# Design review: a minibinder for a Ramlibacter amidase

The target was N-acetylmuramoyl-L-alanine amidase from Ramlibacter.

Target sequence: MDAPDVINRLQWGARPFKGQPRPLGAVQQIVVHHAGGYGAATRQEGARQVAALQKLHQGPQCNCPDIAYHFLVDSGGHIYQGRPFLGGDTLDDVPEFALGGHILNVDSHKLGICLLGCFDAEGGECCDTPTPEALDALERLLAFLCRHYGVHPADILTHRDFVPTTCPGEKLYRAVSQLRGRMVEHVA

Starting binder sequence: GEEEMEKEIKELMKEMHKKTIEEQMELIKERYPNGDDSLAEKALLLYEMGDFKAFKKTAKKLR

Predicted complex (target, then binder):
Amino acid sequence: MDAPDVINRLQWGARPFKGQPRPLGAVQQIVVHHAGGYGAATRQEGARQVAALQKLHQGPQCNCPDIAYHFLVDSGGHIYQGRPFLGGDTLDDVPEFALGGHILNVDSHKLGICLLGCFDAEGGECCDTPTPEALDALERLLAFLCRHYGVHPADILTHRDFVPTTCPGEKLYRAVSQLRGRMVEHVA
Amino acid sequence: GEEEMEKEIKELMKEMHKKTIEEQMELIKERYPNGDDSLAEKALLLYEMGDFKAFKKTAKKLR
């Protein structure tokens, strides 16, 4: 299976990674997040939002070397490269990944994917609904990653599975659970 | 009082939800024009991480 199209760091206007990227190690888990704010639907708006997130993460309050995630997905189903690849130029090269910054103190071996938007339950702090386009892109990305990095679909997890947080929001949490279940059935 | 402060913060959050990150910073600074810029940036980071409990706590300090 071919990799889904990914908008690379040059294409969305990424700033350089600050310092030297460390290797992620073998991918053991894939962890889904939401951004908590605006969910862009067009490529132009999505690229702008990804660049703004990188700038925010590199700012003095986080002082992170780069955007926290390895991939981001917007509401139009566009997939963006987050942190740089090691040893390859495109996802089809099956590159190694840099260490992420998306789960405090437990980032080793965990590949992070963030959906732009805020997907709490109705009546929560926000109440976007994951779009069919975003979920389709997420499923295609997950399928490629599980196949080519040897990650079992049961190891598709969310931020709240590791730390006390509401991320990725109840709606996206349920959608990921449904995706995982379908993918596990196809492997069995 | 405390009830009004919580209402003001909830109203700010509703305004921020459909805005770009740049517009969100503008809203925070408009609501708290005398607030510390470093705290405003911290609030924005917490909001965009979806840590709304920490966001609210930080926003109370901007008043």

Nothing was tested at the bench, so every structure and every effect on binding here is a model's prediction.

## His17Ser + Glu48Tyr

Predicted binding under His17Ser + Glu48Tyr was severely impaired, and the starting design remained the parent. Binder position 17, on helix 1, still lay against target Cys126 but lost its hydrogen bond to Asp128. On helix 3, Glu48 had rested against target Leu56; tyrosine also reached Ala35, Gly36, Gly37 and Leu53, with a backbone hydrogen bond to Tyr69. The broader footprint did not rescue the pair, and neither substitution could be blamed individually.

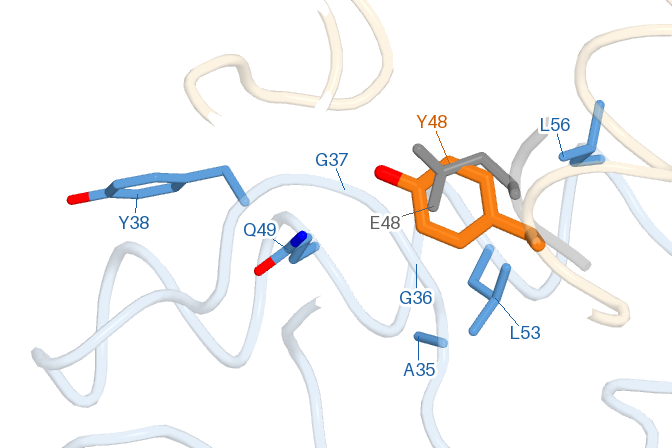
Glu48Tyr, with the old side chain in gray, the new one in orange, and target residues including Ala35, Gly37, Leu53 and Leu56 in blue. Dashes in these pictures mark polar contacts in a single prediction; the description keeps to bonds found in a majority of the models.

## Lys19His + Glu48Tyr

The model indicated impaired binding for Lys19His + Glu48Tyr, so the pair was set aside. Binder loop position 19 only grazed target Tyr38 with either side chain. Tyr48 spread across target Ala35, Gly37, Leu53 and Leu56, while binder Phe52 lost touch with target Gly36. These contacts offered no clear explanation for the decline.

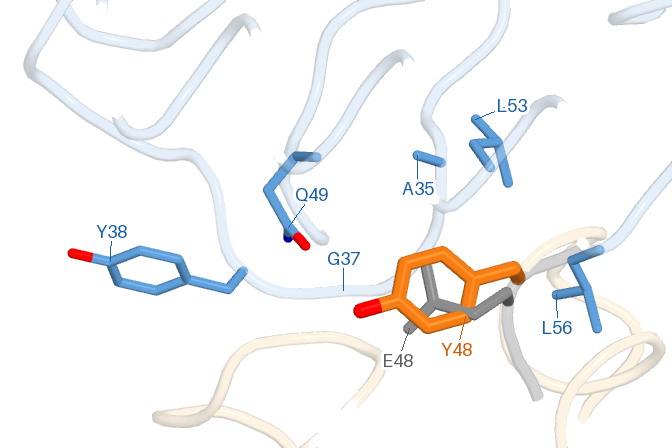
Glu48Tyr beside target Ala35, Gly37, Tyr38, Leu53 and Leu56.

## Gln24Asn + Glu48Tyr

With Gln24Asn + Glu48Tyr, computed binding improved, and this variant became the parent. Gln24, on binder helix 2, had brushed target Gly37, whereas the shorter asparagine made no lasting contact. Tyr48 lay against target Gly36 and Leu56, and binder Thr20 settled against target Tyr38. An aromatic ring plausibly suited this glycine and leucine surface better than a carboxylate, but tyrosine had also appeared in both rejected variants and could not take the credit alone.

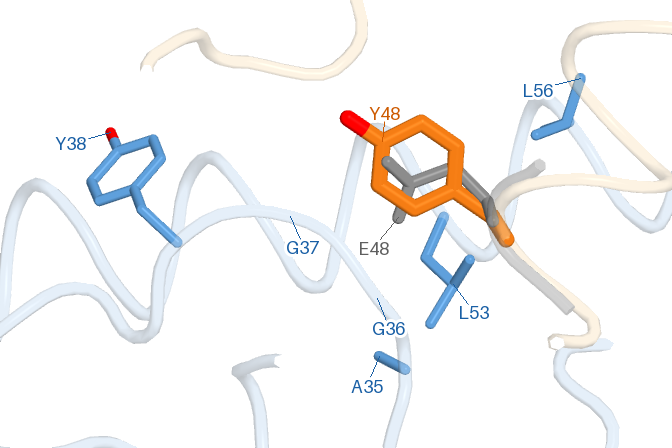
Glu48Tyr among target Gly36, Gly37, Leu53 and Leu56.

## Met13His + Thr20Tyr

Met13His + Thr20Tyr was predicted to leave the binder far less able to bind, and was discarded. In the parent, Met13 on helix 1 leaned on target Glu125, and Thr20 in the following loop leaned on target Tyr38. The variant could not be placed reliably on the target. Rings may have fitted poorly where a flexible or small side chain had been, though either substitution could have been responsible.

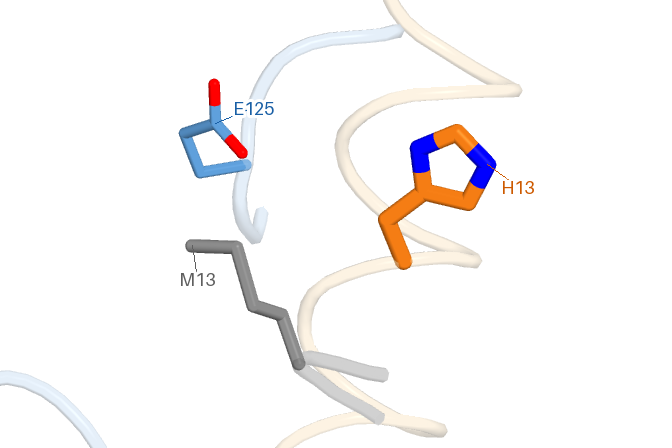
Met13His near target Glu125, with the variant laid onto the parent's pose.

## Met16Leu + Lys56Asn

When Met16Leu + Lys56Asn was introduced, the modelled complex was much weaker, and the parent was kept. Binder position 16, on helix 1, made no sustained target contact before or after. Lys56, on helix 4, had formed a salt bridge with target Glu125, which the short, neutral asparagine could not replace. That loss was the likelier cause, although Leu16 might have altered the binder's own packing.

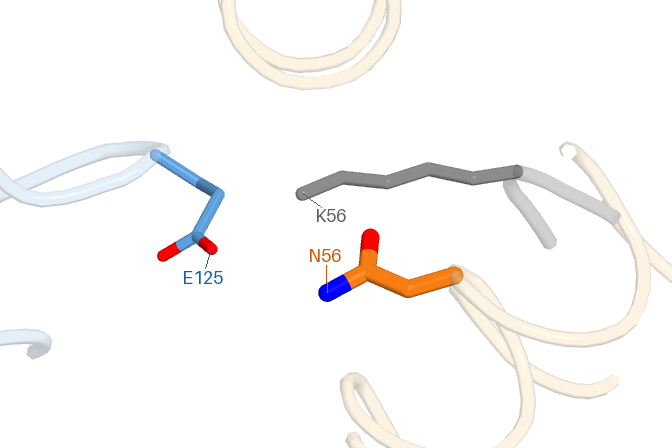
Lys56Asn beside target Glu125.

## Lys19His + Phe52Lys

When Lys19His + Phe52Lys was applied, binding was expected to strengthen, and both substitutions were carried forward. Binder position 19 still only skimmed target Tyr38. On helix 4, Phe52 had lain against target Cys118 and Glu125; lysine instead formed a salt bridge with Asp120. Binder Lys10 and Lys14 also came to rest against target Glu125. A positive charge in this acidic region was the probable benefit, particularly as His19 had been in a rejected variant, but it was not isolated.

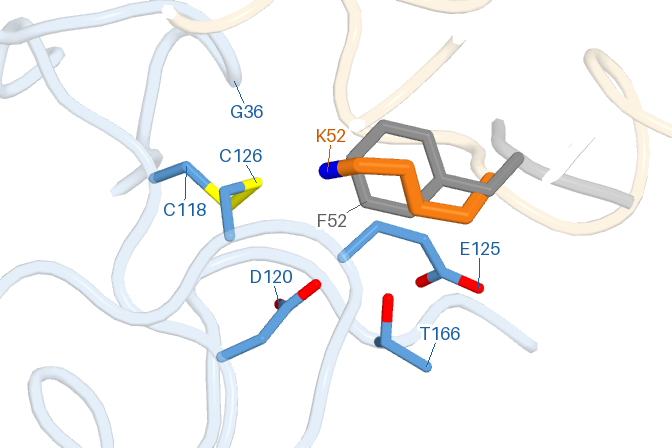
Phe52Lys among target Cys118, Asp120, Glu125 and Thr166.

## Glu41Asp

Predicted binding under Glu41Asp was essentially preserved, and the parent stood. Glu41, on binder helix 3, had rested on target Pro60 and Gln61, which the shorter aspartate only brushed. Binder Lys52 gained a hydrogen bond to the backbone of target Gly36. Close packing at position 41 appeared dispensable, at least with the charge retained.

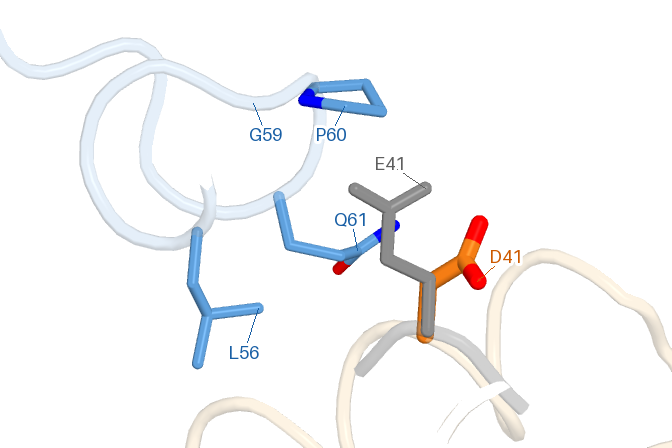
Glu41Asp next to target Pro60 and Gln61.

## Ile21Pro + Lys52Met

For Ile21Pro + Lys52Met, the model indicated greatly impaired binding, and the variant was dropped. Ile21, on binder helix 2, had covered target Ala52 and Leu53; proline reached only Ala52. Methionine at binder position 52 lay against target Cys118 but gave up the salt bridge to Asp120. The loss of either hydrophobic coverage or charge pairing could have explained the result.

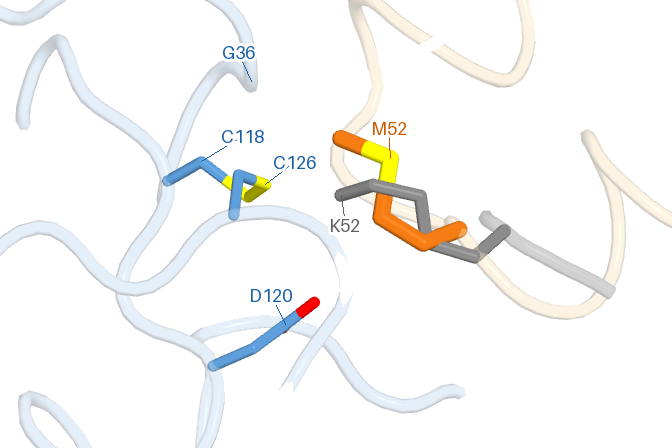
Lys52Met near target Cys118, Asp120 and Cys126.

## Tyr48Asn + Lys52Phe

With Tyr48Asn + Lys52Phe, computed binding deteriorated sharply, so the parent was retained. Binder Tyr48 had covered target Gly37, Leu53 and Leu56, whereas the small, polar asparagine made only glancing contacts. The restored Phe52 met target Cys118, Glu125 and Cys126 but could not pair with Asp120. Nonpolar packing at binder position 52 again seemed a poor exchange for charge, although the missing tyrosine confounded the comparison.

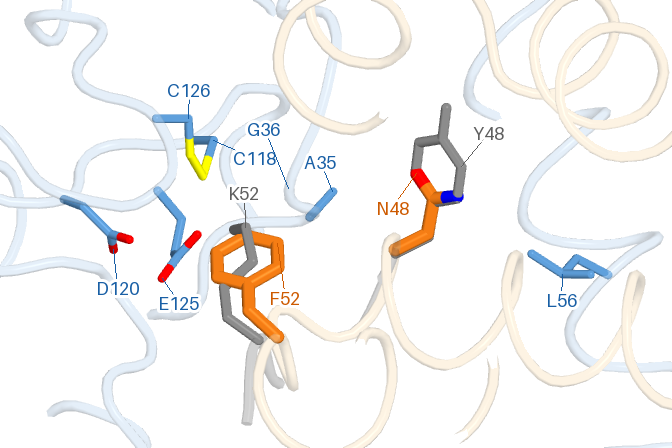
Lys52Phe and Tyr48Asn with target Gly36, Leu56, Cys118, Asp120 and Glu125.

## His17Ile + Ile21Phe

His17Ile + Ile21Phe was predicted to leave the binder much less able to bind, and was not kept. Binder His17 had nestled against target Gly37, Tyr38 and Cys126, hydrogen bonding to Asp128 and the Tyr38 backbone. Binder Ile21 had covered target Ala52 and Leu53. No dependable arrangement emerged for the variant. A branched, nonpolar residue at 17 or a larger ring at 21 may have crowded the interface.

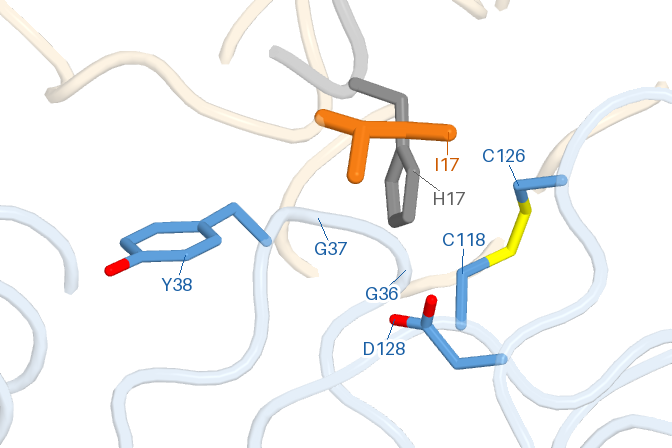
His17Ile with target Gly37, Tyr38, Cys126 and Asp128.

## Tyr47Gln + Lys56Asn

When Tyr47Gln + Lys56Asn was introduced, the modelled complex weakened greatly, and the parent stayed. Tyr47, on binder helix 3, had lain against target Gly36, while glutamine only skimmed Ala35 and Gly36. Binder Asn56 again forfeited the salt bridge to target Glu125. Both variants carrying Asn56 had now fared badly, which implicated that interaction without isolating it.

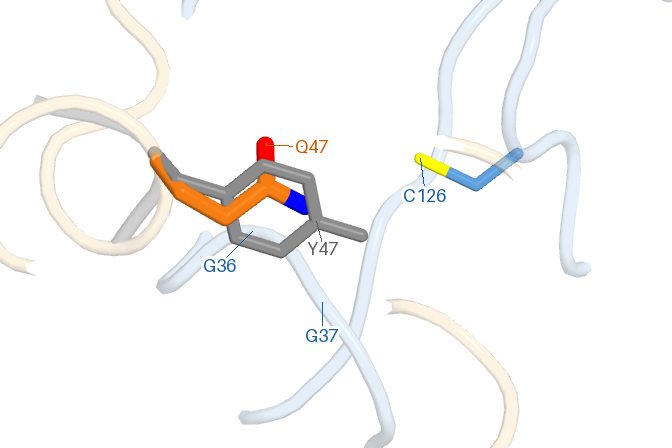
Tyr47Gln beside target Gly36, Gly37 and Cys126.

## Tyr48His

When Tyr48His was applied, binding was expected to remain about the same, and tyrosine was retained. Binder Tyr48 had sat firmly on target Gly37, Leu53 and Leu56; histidine touched these residues and Ala35 only lightly. The tolerance suggested that a smaller aromatic ring could serve here, and that the full tyrosine footprint was not essential.

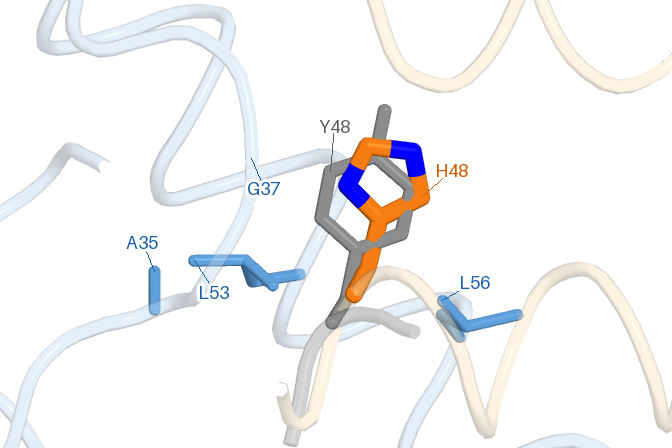
Tyr48His over target Ala35, Gly37, Leu53 and Leu56.

## Glu22Ser + Tyr47Gln

Predicted binding under Glu22Ser + Tyr47Gln was heavily impaired, and the pair was rejected. Glu22, on binder helix 2, had grazed target Arg48 and Ala52, and serine lost even that. Binder Gln47 traded ring packing on target Gly36 for a hydrogen bond to its backbone, while binder His17 lost its contacts with target Gly37 and Tyr38. As Gln47 had now featured in two large declines, the missing ring was the main suspect.

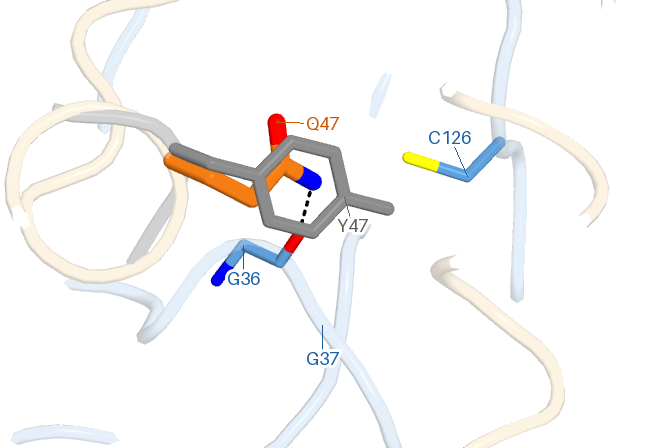
Tyr47Gln near target Gly36, Gly37 and Cys126.

## His17Ser

The model indicated improved binding for His17Ser alone, and this variant became the parent. Histidine's side-chain hydrogen bonds to target Asp128 and the Tyr38 backbone disappeared. Serine instead lay against target Cys118 and Cys126, and the backbones of binder Ser17 and His19 both hydrogen bonded to that of target Tyr38. Binder Thr20 and Ile21 also engaged target Gln49.

The small side chain probably let the binder loop approach closely enough for backbone pairing. The same substitution had accompanied a large decline in the first variant, so its value apparently depended on Asn24, His19 or Lys52, all acquired since.

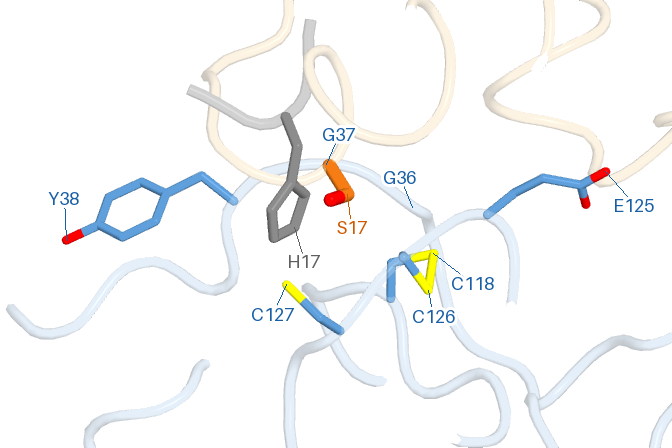
His17Ser with target Gly37, Tyr38, Cys118 and Cys126.

## Tyr47Glu

With Tyr47Glu, computed binding deteriorated steeply, and tyrosine was kept. In the new parent, binder Tyr47 lay on target Gly36 and hydrogen bonded to the Gly37 backbone; glutamate merely brushed Ala35. Binder Ser17 also lost target Cys118, and binder Lys52 lost its packing on target Glu125 and its hydrogen bond to Thr166. Glycines leave backbone exposed for a flat ring to lie on, which would explain this result and fit both Gln47 variants.

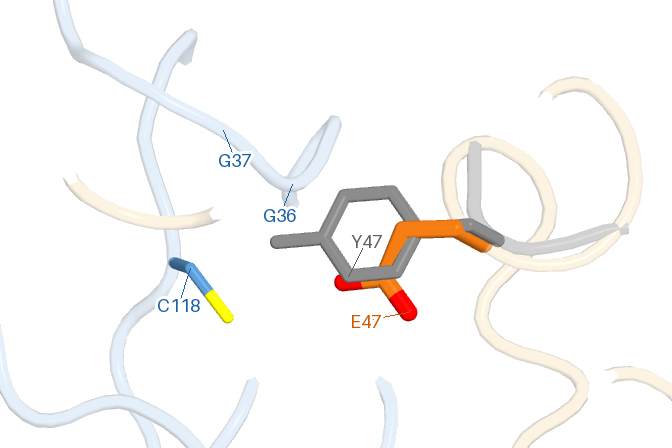
Tyr47Glu beside target Gly36, Gly37 and Cys118.

## Tyr48Arg

Tyr48Arg was predicted to leave the binder far less able to bind, and was discarded. Binder Tyr48 had spanned target Ala35, Gly36, Gly37, Leu53 and Leu56, whereas the arginine variant found no trustworthy placement. A long, charged side chain presumably suited this largely nonpolar patch poorly, in contrast to the compact histidine ring tolerated earlier.

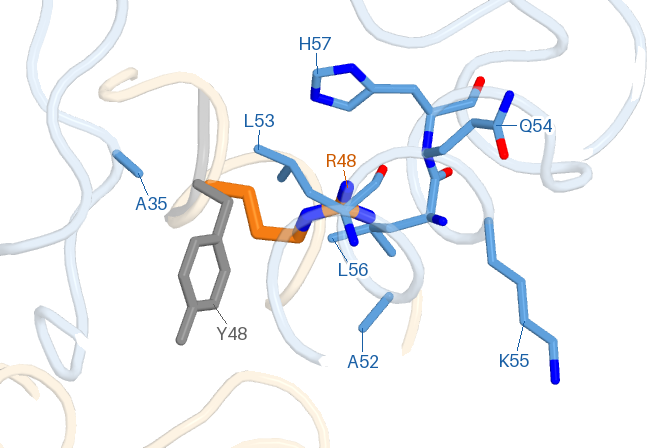
Tyr48Arg near target Ala35, Leu53, Leu56 and His57, with the variant laid onto the parent's pose.

## Lys42Gln

When Lys42Gln was introduced, the modelled complex was practically no different, and the parent was retained. Both side chains, on binder helix 3, rested against target Gln61. The contact therefore seemed to rely on the side chain's carbon stem more than on its charge.

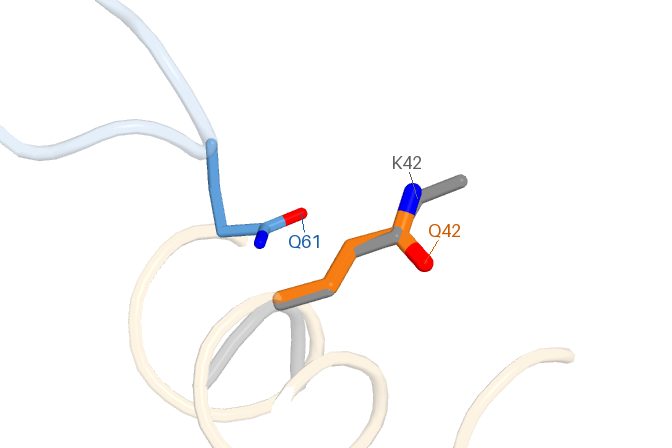
Lys42Gln against target Gln61.

## Glu22Ala + Glu41Gln

When Glu22Ala + Glu41Gln was applied, binding was expected to weaken, and neither substitution was adopted. Binder Glu22 had hydrogen bonded to target Gln49 in this parent, which alanine could not do. Binder Gln41 only skimmed target Leu56, Pro60 and Gln61, where glutamate had sat firmly on the latter two. Since Asp41 had loosened the same contacts without apparent cost, the lost hydrogen bond was the likelier cause, though removing the charge at 41 may have contributed.

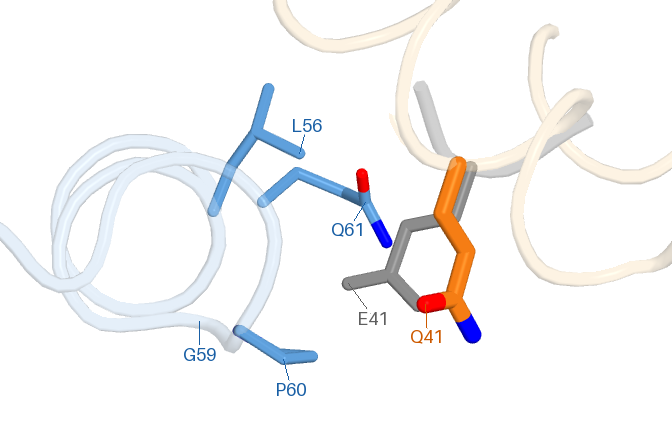
Glu41Gln near target Leu56, Pro60 and Gln61.

## The resulting design

The best design carried His17Ser + Lys19His + Gln24Asn + Glu48Tyr + Phe52Lys. Its predicted binding was far better than that of the starting design, and its interface was modelled with confidence.

Final binder sequence: GEEEMEKEIKELMKEMSKHTIEENMELIKERYPNGDDSLAEKALLLYYMGDKKAFKKTAKKLR

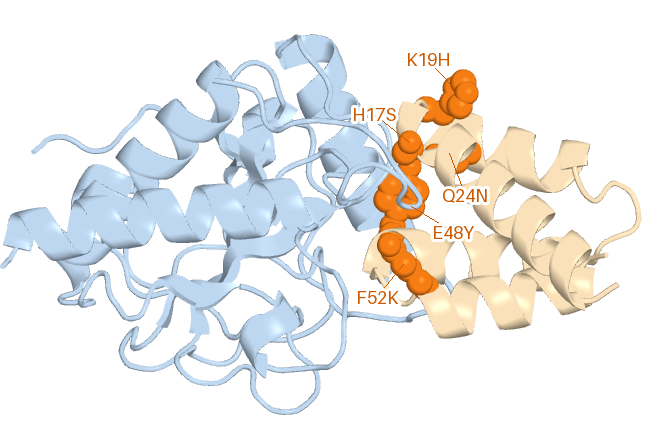
The whole final complex, with the target in pale blue, the binder in pale orange, and side chains that differ from the start as orange spheres.

## What the target wants from a binder

The predictions favored aromatic rings at binder positions 47 and 48, over target Ala35 to Gly37, Leu53 and Leu56. Tyrosine served at both, and histidine was tolerated at 48. Glutamate at 47 and arginine at 48 were each very costly alone, and variants with Gln47 or Asn48 also fared badly.

Facing target Asp120 and Glu125, the predictions favored lysines at binder positions 52 and 56. Every variant that removed either lysine declined sharply, though always alongside another substitution. Near target Tyr38, they favored a small serine at binder position 17, with backbone hydrogen bonds from 17 and 19, but only once the other retained substitutions were in place.

Binder Ile21 on target Ala52 and Leu53, and Glu22 on target Gln49, appeared worth keeping, while paired substitutions argued for caution with rings at 13, 20 and 21, proline at 21 and isoleucine at 17. Binder Ser38, Leu44 and Leu45 contacted the target's Leu56 to Cys62 stretch but were never varied. Binder positions 41 and 42 accepted aspartate and glutamine, respectively, without predicted gain or loss.